Side-chain chemistry of a nanobody against an Smr domain

How can a binder grip a surface where charges, exposed backbone and greasy side chains lie close together? Charged and polar groups need partners to replace the water they lose, while hydrocarbon needs a close fit. This site on an Smr domain-containing protein from Bacillota poses both problems. All structures here are predicted, and every binding verdict is computed from them rather than measured.

Target sequence: MIEELDVHGLSVAEARSLIDKALKSLKKETCVLRIIHGYSHGDAIGKMVRSRYRKHPKIERVELSMNQGITDLIIRRIL

Starting nanobody: EVQLLESGGGLVQPGGSLRLSCAASGFTFSRHTMSWVRQAPGKGPEWVSAINVLSTRTDYADSVKGRFTISRDNSKNTLYLQMNSLRAEDTAVYYCAKPGPEGFRTPAYRGQGTLVTVSS

Predicted complex (target, then binder):
């Protein structure tokens, strides 16, 4: 299951806060948290997401999309 | 599936007002930026306004600033556009849109639209 979160038009700080909150409240079945952040007014949010969440305990990996405005956070599964 | 259903269009005289509504379903409305786009007869689409998920930022095209107000009610999954001081050039089909990943101004999904006609 994929959960989406659209952070367009937020500050970097607002986006970070919402993503952190979403990670704390993920549904059990969620495998991907998809961050929709845009790129037409710069990539500050995208850069933050790729750097901050790479080593997050819940994140197995950060995947880039063919769409530059989307970054997928792949959720670590404990078997 | 994403469904967006616009309503509230009609015929209005110049200087008049209309309030458009958009009922959203098939996605988590409160987690998505929303926008309005319009298309006048024989013209390409024009972005009108956007509102972020926190309602802390609203943006407007220069042509509508000061006259139009975007708002949202996340508890009702509804987007609104209050249009005041309407002019003939505001005549268009108005679409509720879920923006694309490039930014606020690029729609990825839009509804069927509601026609606004401003004519004396």

Numbering runs sequentially along each chain, with no antibody scheme. Initially, the nanobody's CDR1 loop lies along the target strand from Glu3 to Asp6, CDR2 meets target Gly9, Leu10, Glu14 and Leu18, and CDR3 reaches the loops around target His8 and Tyr39. Each step changes nanobody residues in the incumbent, the best design so far.

Problem 1. Is Leu54→Gln with Arg57→His, both in CDR2, an upgrade over the incumbent for binding?

Solution. No, it is a predicted downgrade, and the incumbent stays. Leu54 rests against target Leu10, Glu14 and Leu18, while Arg57 grazes target Gly9. The variant cannot be placed reliably. Polar glutamine plausibly suits the leucine patch poorly, but the effects of the two changes cannot be separated.

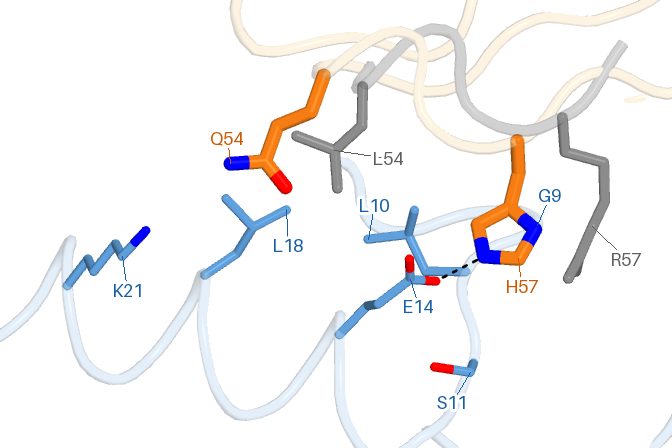
Leu54→Gln and Arg57→His, with old side chains gray, new ones orange, and target residues including Gly9, Leu10, Glu14 and Leu18 blue. Only one of the repeated predictions is pictured each time, with dashes for its possible hydrogen bonds; the text follows the consensus of the predictions, so the two can differ.

Problem 2. Is the variant with Arg31→Ser in CDR1 and Glu102→Tyr in CDR3 a stronger or weaker binder than the incumbent?

Solution. Weaker, by prediction, so it is dropped. Arg31 forms a salt bridge with target Glu3 and lies against target Leu5. Glu102 contacts target Tyr39, and its backbone hydrogen-bonds to target Ser40. Serine cannot make that salt bridge, a possible cause, although the variant's contacts are uncertain.

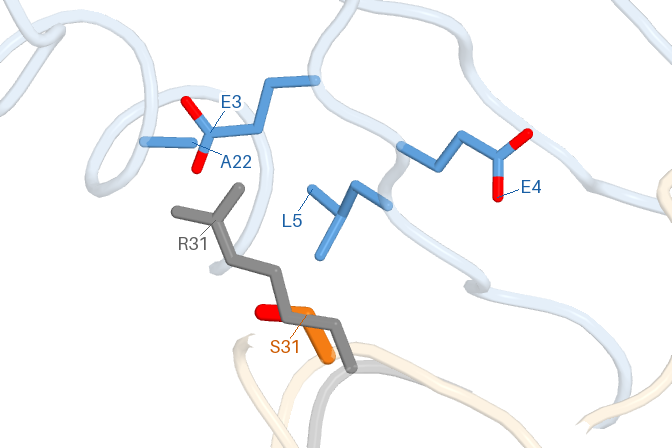
Arg31→Ser beside target Glu3, Glu4 and Leu5.

Problem 3. Would Thr33→Ala, Val53→Thr and Glu102→Asn, one in each CDR, be a step backward?

Solution. No, the prediction is more like standing still, and the incumbent stays. Ala33 loses the side-chain hydrogen bond to target Asp6 but keeps the backbone one. Thr53 trades contact with target Leu10 for a hydrogen bond to the target's Asp6 backbone. Asn102 leaves target Tyr39 and Ser40 and bonds to target Asn67. Gains and losses may cancel.

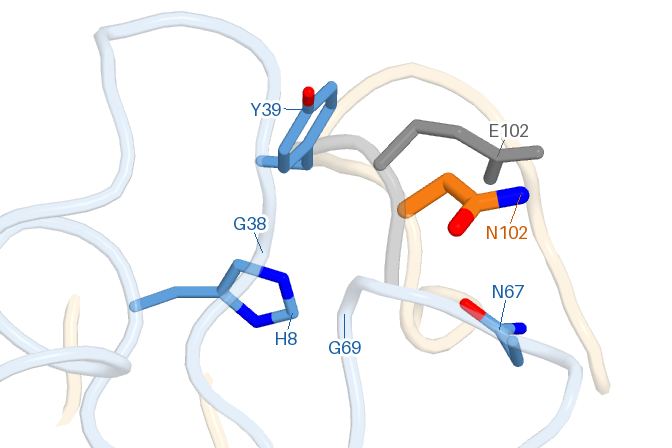
Glu102→Asn with target His8, Tyr39 and Asn67.

Problem 4. How does His32→Lys in CDR1 alter the way the binder recognises the target?

Solution. Predicted recognition worsens, so histidine stays. His32 sits against target Glu4 and Asp6. Lysine might seem a natural partner for these acids, yet it yields no dependable model of the complex. The compact ring's shape may matter more here than a full positive charge.

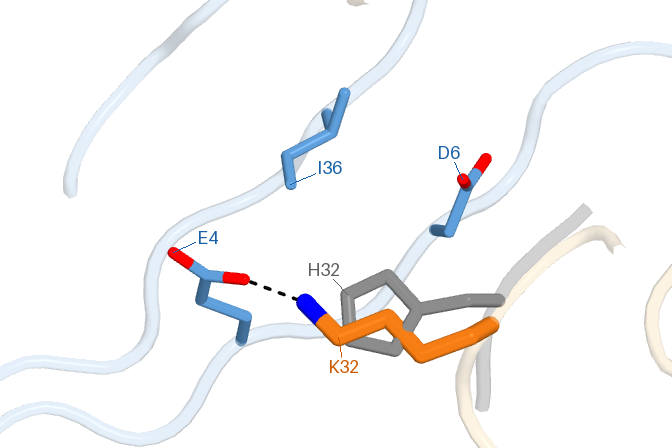
His32→Lys near target Glu4, Asp6 and Ile36.

Problem 5. Are Pro99→Val, Gly103→Thr and Phe104→Asn, all in CDR3, an upgrade over the incumbent?

Solution. Yes, a large predicted upgrade, and all three carry forward. Val99 brushes target Asp6, where proline has no steady contact. Thr103 only grazes target His8, and Asn104 keeps phenylalanine's contact with that histidine while losing target Gly9. These contacts do not explain the gain. Replacing proline and glycine may let the loop favor a different shape, but no single change can take the credit.

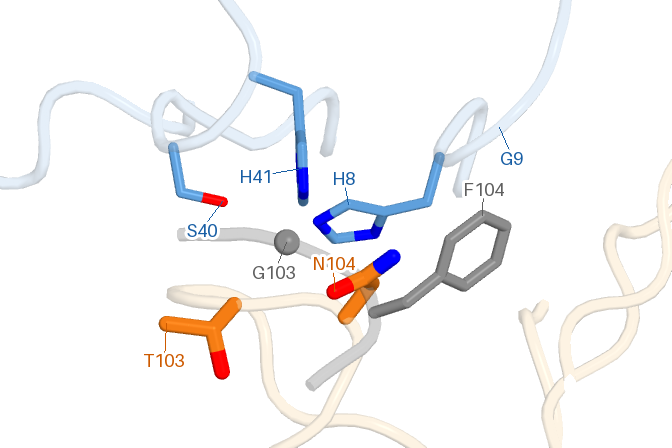
Gly103→Thr and Phe104→Asn with target His8, Gly9, Ser40 and His41.

Problem 6. Do Gly100→Ala and Asn104→Phe in CDR3 make a stronger or weaker binder?

Solution. Stronger, as computed, and this becomes the incumbent. Ala100, like glycine, skims target His8. The restored Phe104 lies against the same histidine, and binder Glu102 gains a hydrogen bond to target Asn67. Alanine may stiffen the loop, and an aromatic ring may cover histidine better than an amide does. Either or both could contribute.

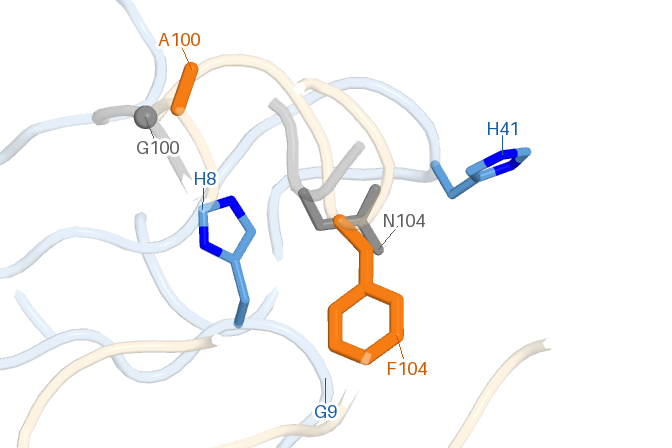
Gly100→Ala and Asn104→Phe with target His8, Gly9 and His41.

Problem 7. Would Pro101→Ile in CDR3 be a step backward?

Solution. Yes, predicted binding worsens sharply, and proline stays. Pro101 nestles against target Ile36 and Ile70 while its backbone hydrogen-bonds to target His8 and Gly38. With isoleucine, no convincing bound arrangement emerges. Hydrophobicity alone seems insufficient: proline's ring probably holds the backbone in the shape these bonds require.

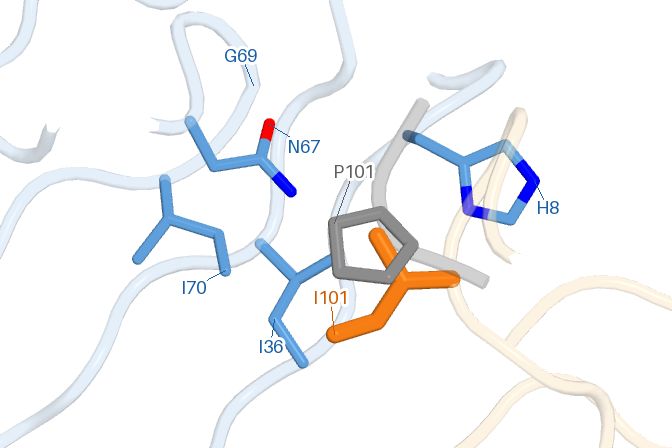
Pro101→Ile among target His8, Ile36 and Ile70.

Problem 8. How do Pro101→Asp, Val99→Leu and Phe104→Tyr in CDR3 alter recognition?

Solution. Modelled recognition worsens greatly, and the incumbent holds. Val99 lightly touches target Asp6 and His8, and Phe104 leans on that histidine, but the replacements cannot be located with confidence. Exchanging Pro101 for a charge beside the target's isoleucines is a likely cost, though the other changes may add to it.

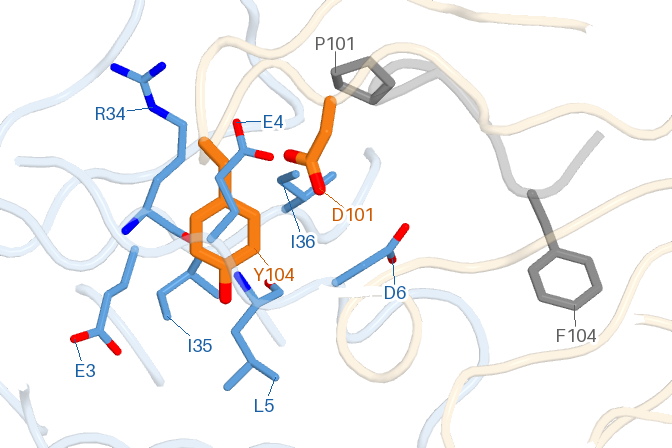
Pro101→Asp and Phe104→Tyr laid onto the earlier design's pose, with target Glu4, Asp6 and Ile36.

Problem 9. Is the combination of Thr33→Leu, Asn52→Ser and Pro101→Lys an upgrade?

Solution. No, it is a large predicted downgrade and is discarded. In the incumbent, Thr33 hydrogen-bonds to target Asp6, and Asn52 in CDR2 to the backbone of target Gly9. Leucine lacks the hydroxyl, serine has less reach, and lysine brings charge to Pro101's hydrophobic seat. Any of these could hurt, and no trustworthy structure is available to distinguish them.

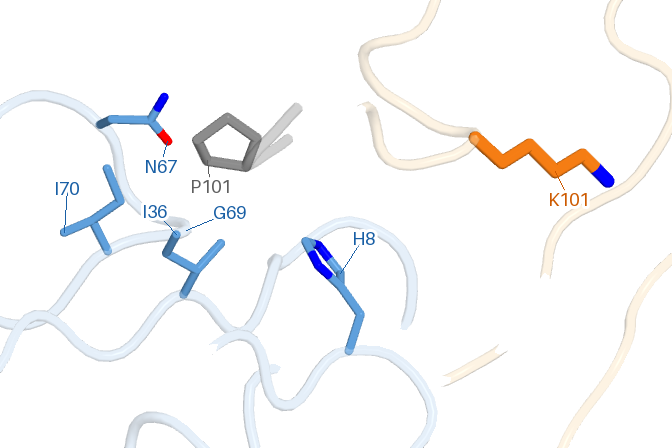
Pro101→Lys laid onto the earlier design's pose, near target His8, Ile36 and Ile70.

Problem 10. Is the variant with Arg31→Phe and Phe104→Asn stronger or weaker than the incumbent?

Solution. Much weaker in the prediction, so neither change is kept. Its placement is unresolved, but it gives up both the charge facing target Glu3 and the ring against target His8. Asn104 is compatible with the gain in step 5, which casts suspicion on position 31 without isolating it.

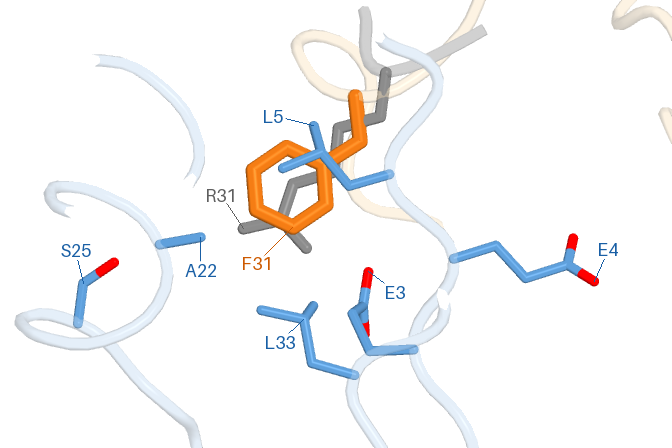
Arg31→Phe with target Glu3, Leu5 and Leu33.

Problem 11. Would Arg31→His with Arg57→Lys set this binder back?

Solution. Yes, computed binding worsens, and both arginines stay. His31 hydrogen-bonds to target Glu3 in place of the salt bridge, and Lys57 loses arginine's contact with target Gly9. The nanobody shifts: its Thr28 gains a bond to target Glu3, but Thr33 loses its backbone bond to target Asp6, and Asn52 leaves target Gly9 and Leu10. Even mild-looking changes can apparently disturb contacts elsewhere.

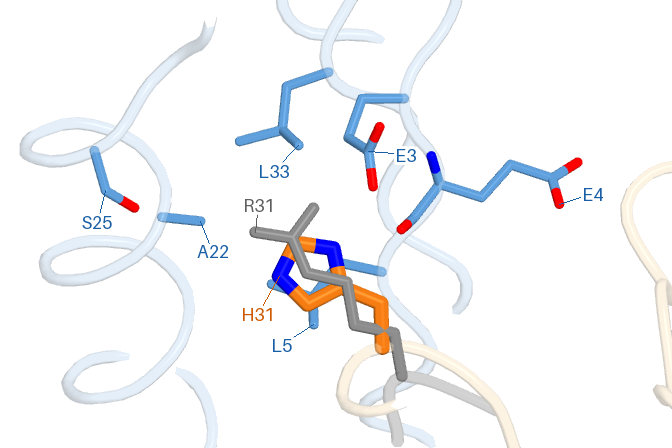
Arg31→His beside target Glu3, Glu4 and Leu5.

Problem 12. What do Arg31→Val and Phe104→Glu do to recognition?

Solution. It is predicted to become far worse, and the incumbent stands. Val31 retains contact with target Leu5 and the backbone bond to target Asp6, but loses the salt bridge. Glu104 only skims target His8 and Gly9. A new salt bridge from binder Lys98 to target Glu4 seems unable to make up for the missing arginine and ring.

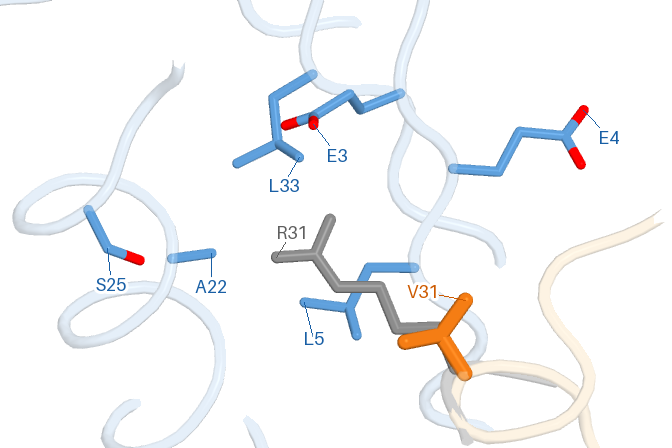
Arg31→Val near target Glu3, Leu5 and Ala22.

Problem 13. Is Glu102→Gly with Thr103→Gly an upgrade for binding?

Solution. No, it is a modelled downgrade and is set aside. Gly102 loses the hydrogen bond to target Asn67 and most of the contact with target Tyr39, while position 103 still grazes target His8. That histidine also loses its packing with binder Thr33 and its bond to binder Pro101. Adjacent glycines may leave CDR3 too flexible.

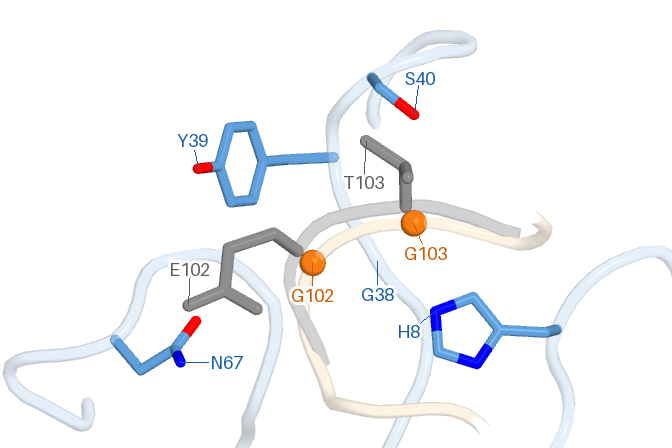
Glu102→Gly and Thr103→Gly with target His8, Tyr39, Ser40 and Asn67.

Problem 14. Does Val53→Thr alone give a stronger or weaker binder?

Solution. Weaker, by prediction, so valine stays. Val53 touches target Asp6 and Leu10, whereas threonine keeps only the aspartate. The side chains are similar in shape, so a hydroxyl replacing a methyl probably suits the leucine poorly. In step 3, the accompanying changes or the different CDR3 may mask this cost.

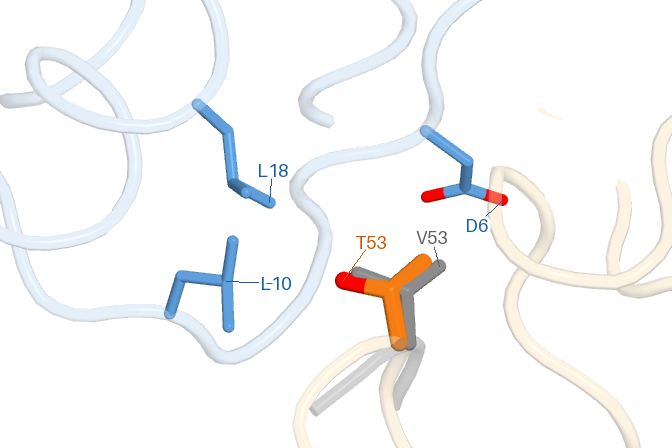
Val53→Thr beside target Asp6, Leu10 and Leu18.

Problem 15. Would Leu54→Tyr, Glu102→Leu and Thr103→Ile be a step backward?

Solution. Yes, expected binding falls steeply, and none is kept. The variant has no reliable bound geometry, so explanations are tentative. Tyrosine may crowd the patch at target Leu10 and Leu18, leucine cannot offer glutamate's polar group to target Asn67, and isoleucine adds greasy bulk near target His8 and Ser40.

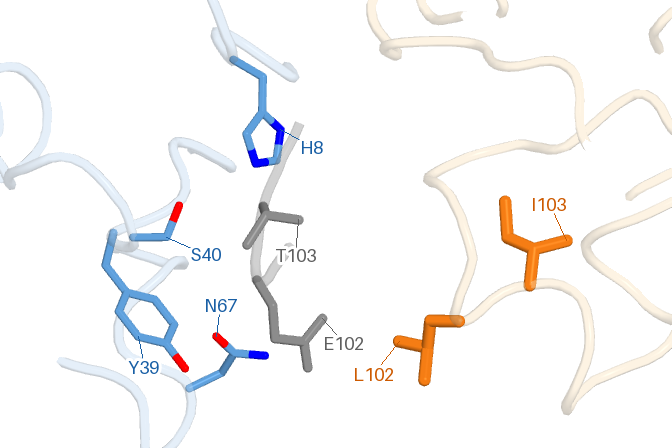
Glu102→Leu and Thr103→Ile laid onto the earlier design's pose, with target His8, Tyr39, Ser40 and Asn67.

Problem 16. How does Thr103→Ser alter the way the binder recognises the target?

Solution. Predicted recognition improves, giving a new incumbent. Serine keeps threonine's light touch on target His8 and Ser40 and also brushes target His41, while binder Glu102 loses its bond to target Asn67. These contacts hardly account for the gain. Perhaps shedding a methyl lets the loop settle more comfortably.

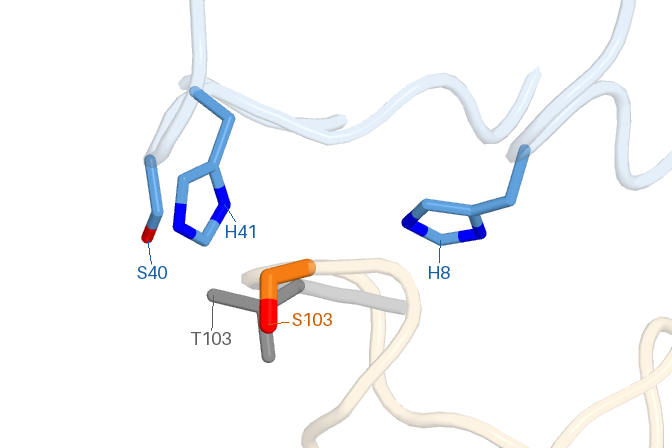
Thr103→Ser near target His8, Ser40 and His41.

Problem 17. Is Arg31→Tyr with Asn52→Ser an upgrade over the incumbent?

Solution. No, it is a large computed downgrade, and the incumbent stays. Tyr31 lies along target Glu3, Glu4 and Leu5 without a salt bridge, though binder Thr28 gains a hydrogen bond to that Glu3. Ser52 loses the bond to target Gly9, and binder Val53 parts from target Leu10. Both CDR1 and CDR2 may share in the loss.

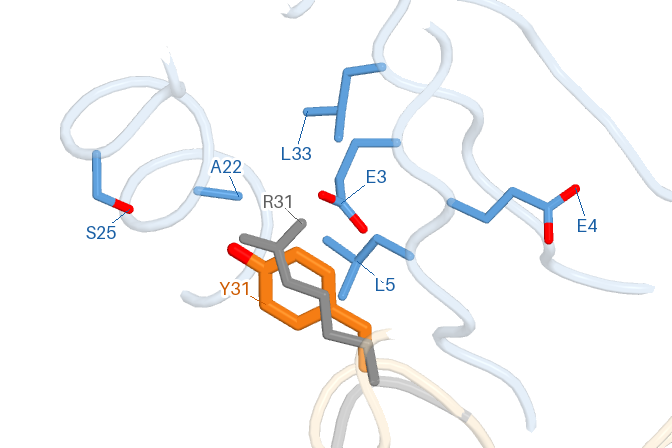
Arg31→Tyr with target Glu3, Glu4 and Leu5.

The best design overall comes from step 16. It carries Pro99→Val, Gly100→Ala and Gly103→Ser relative to the start, is predicted to bind far better, and has a confidently modelled interface.

Final nanobody: EVQLLESGGGLVQPGGSLRLSCAASGFTFSRHTMSWVRQAPGKGPEWVSAINVLSTRTDYADSVKGRFTISRDNSKNTLYLQMNSLRAEDTAVYYCAKVAPESFRTPAYRGQGTLVTVSS

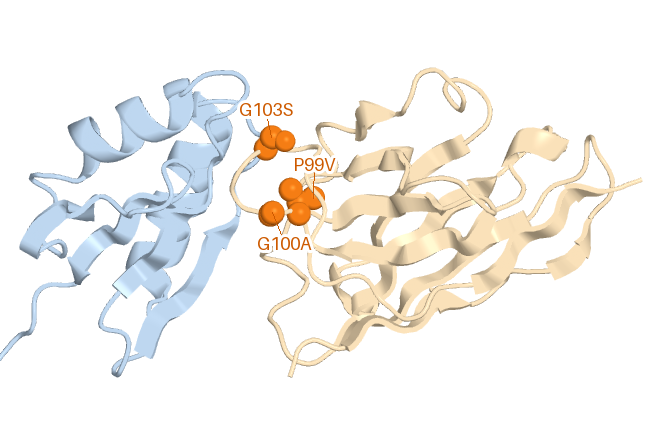
The final complex, with the target pale blue, the binder pale orange, and side chains that differ from the start as orange spheres.

What does this target want? Along its acidic strand, the predictions favor binder Arg31 for the salt bridge to target Glu3, a histidine ring at 32, and Thr33 with its hydroxyl bonded to target Asp6. Every variant lacking Arg31 fares worse, although each also carries another change. In CDR2, they favor Asn52 bonded to the backbone of target Gly9, and aliphatic Val53 and Leu54 over target Leu10. Binder Thr56 and Arg57 add contacts with target Glu14 and Gly9, respectively.

In CDR3, the predictions favor Pro101 against target Ile36 and Ile70, Glu102 pairing its backbone with target Tyr39 and Ser40, and Phe104 against target His8. Val99, Ala100 and Ser103 make little contact and may serve mainly to shape the loop. The single changes argue most directly against lysine at 32, threonine at 53 and isoleucine at 101. The combined changes also counsel against removing Arg31, putting charge at 101 or 104, or placing glycines at both 102 and 103.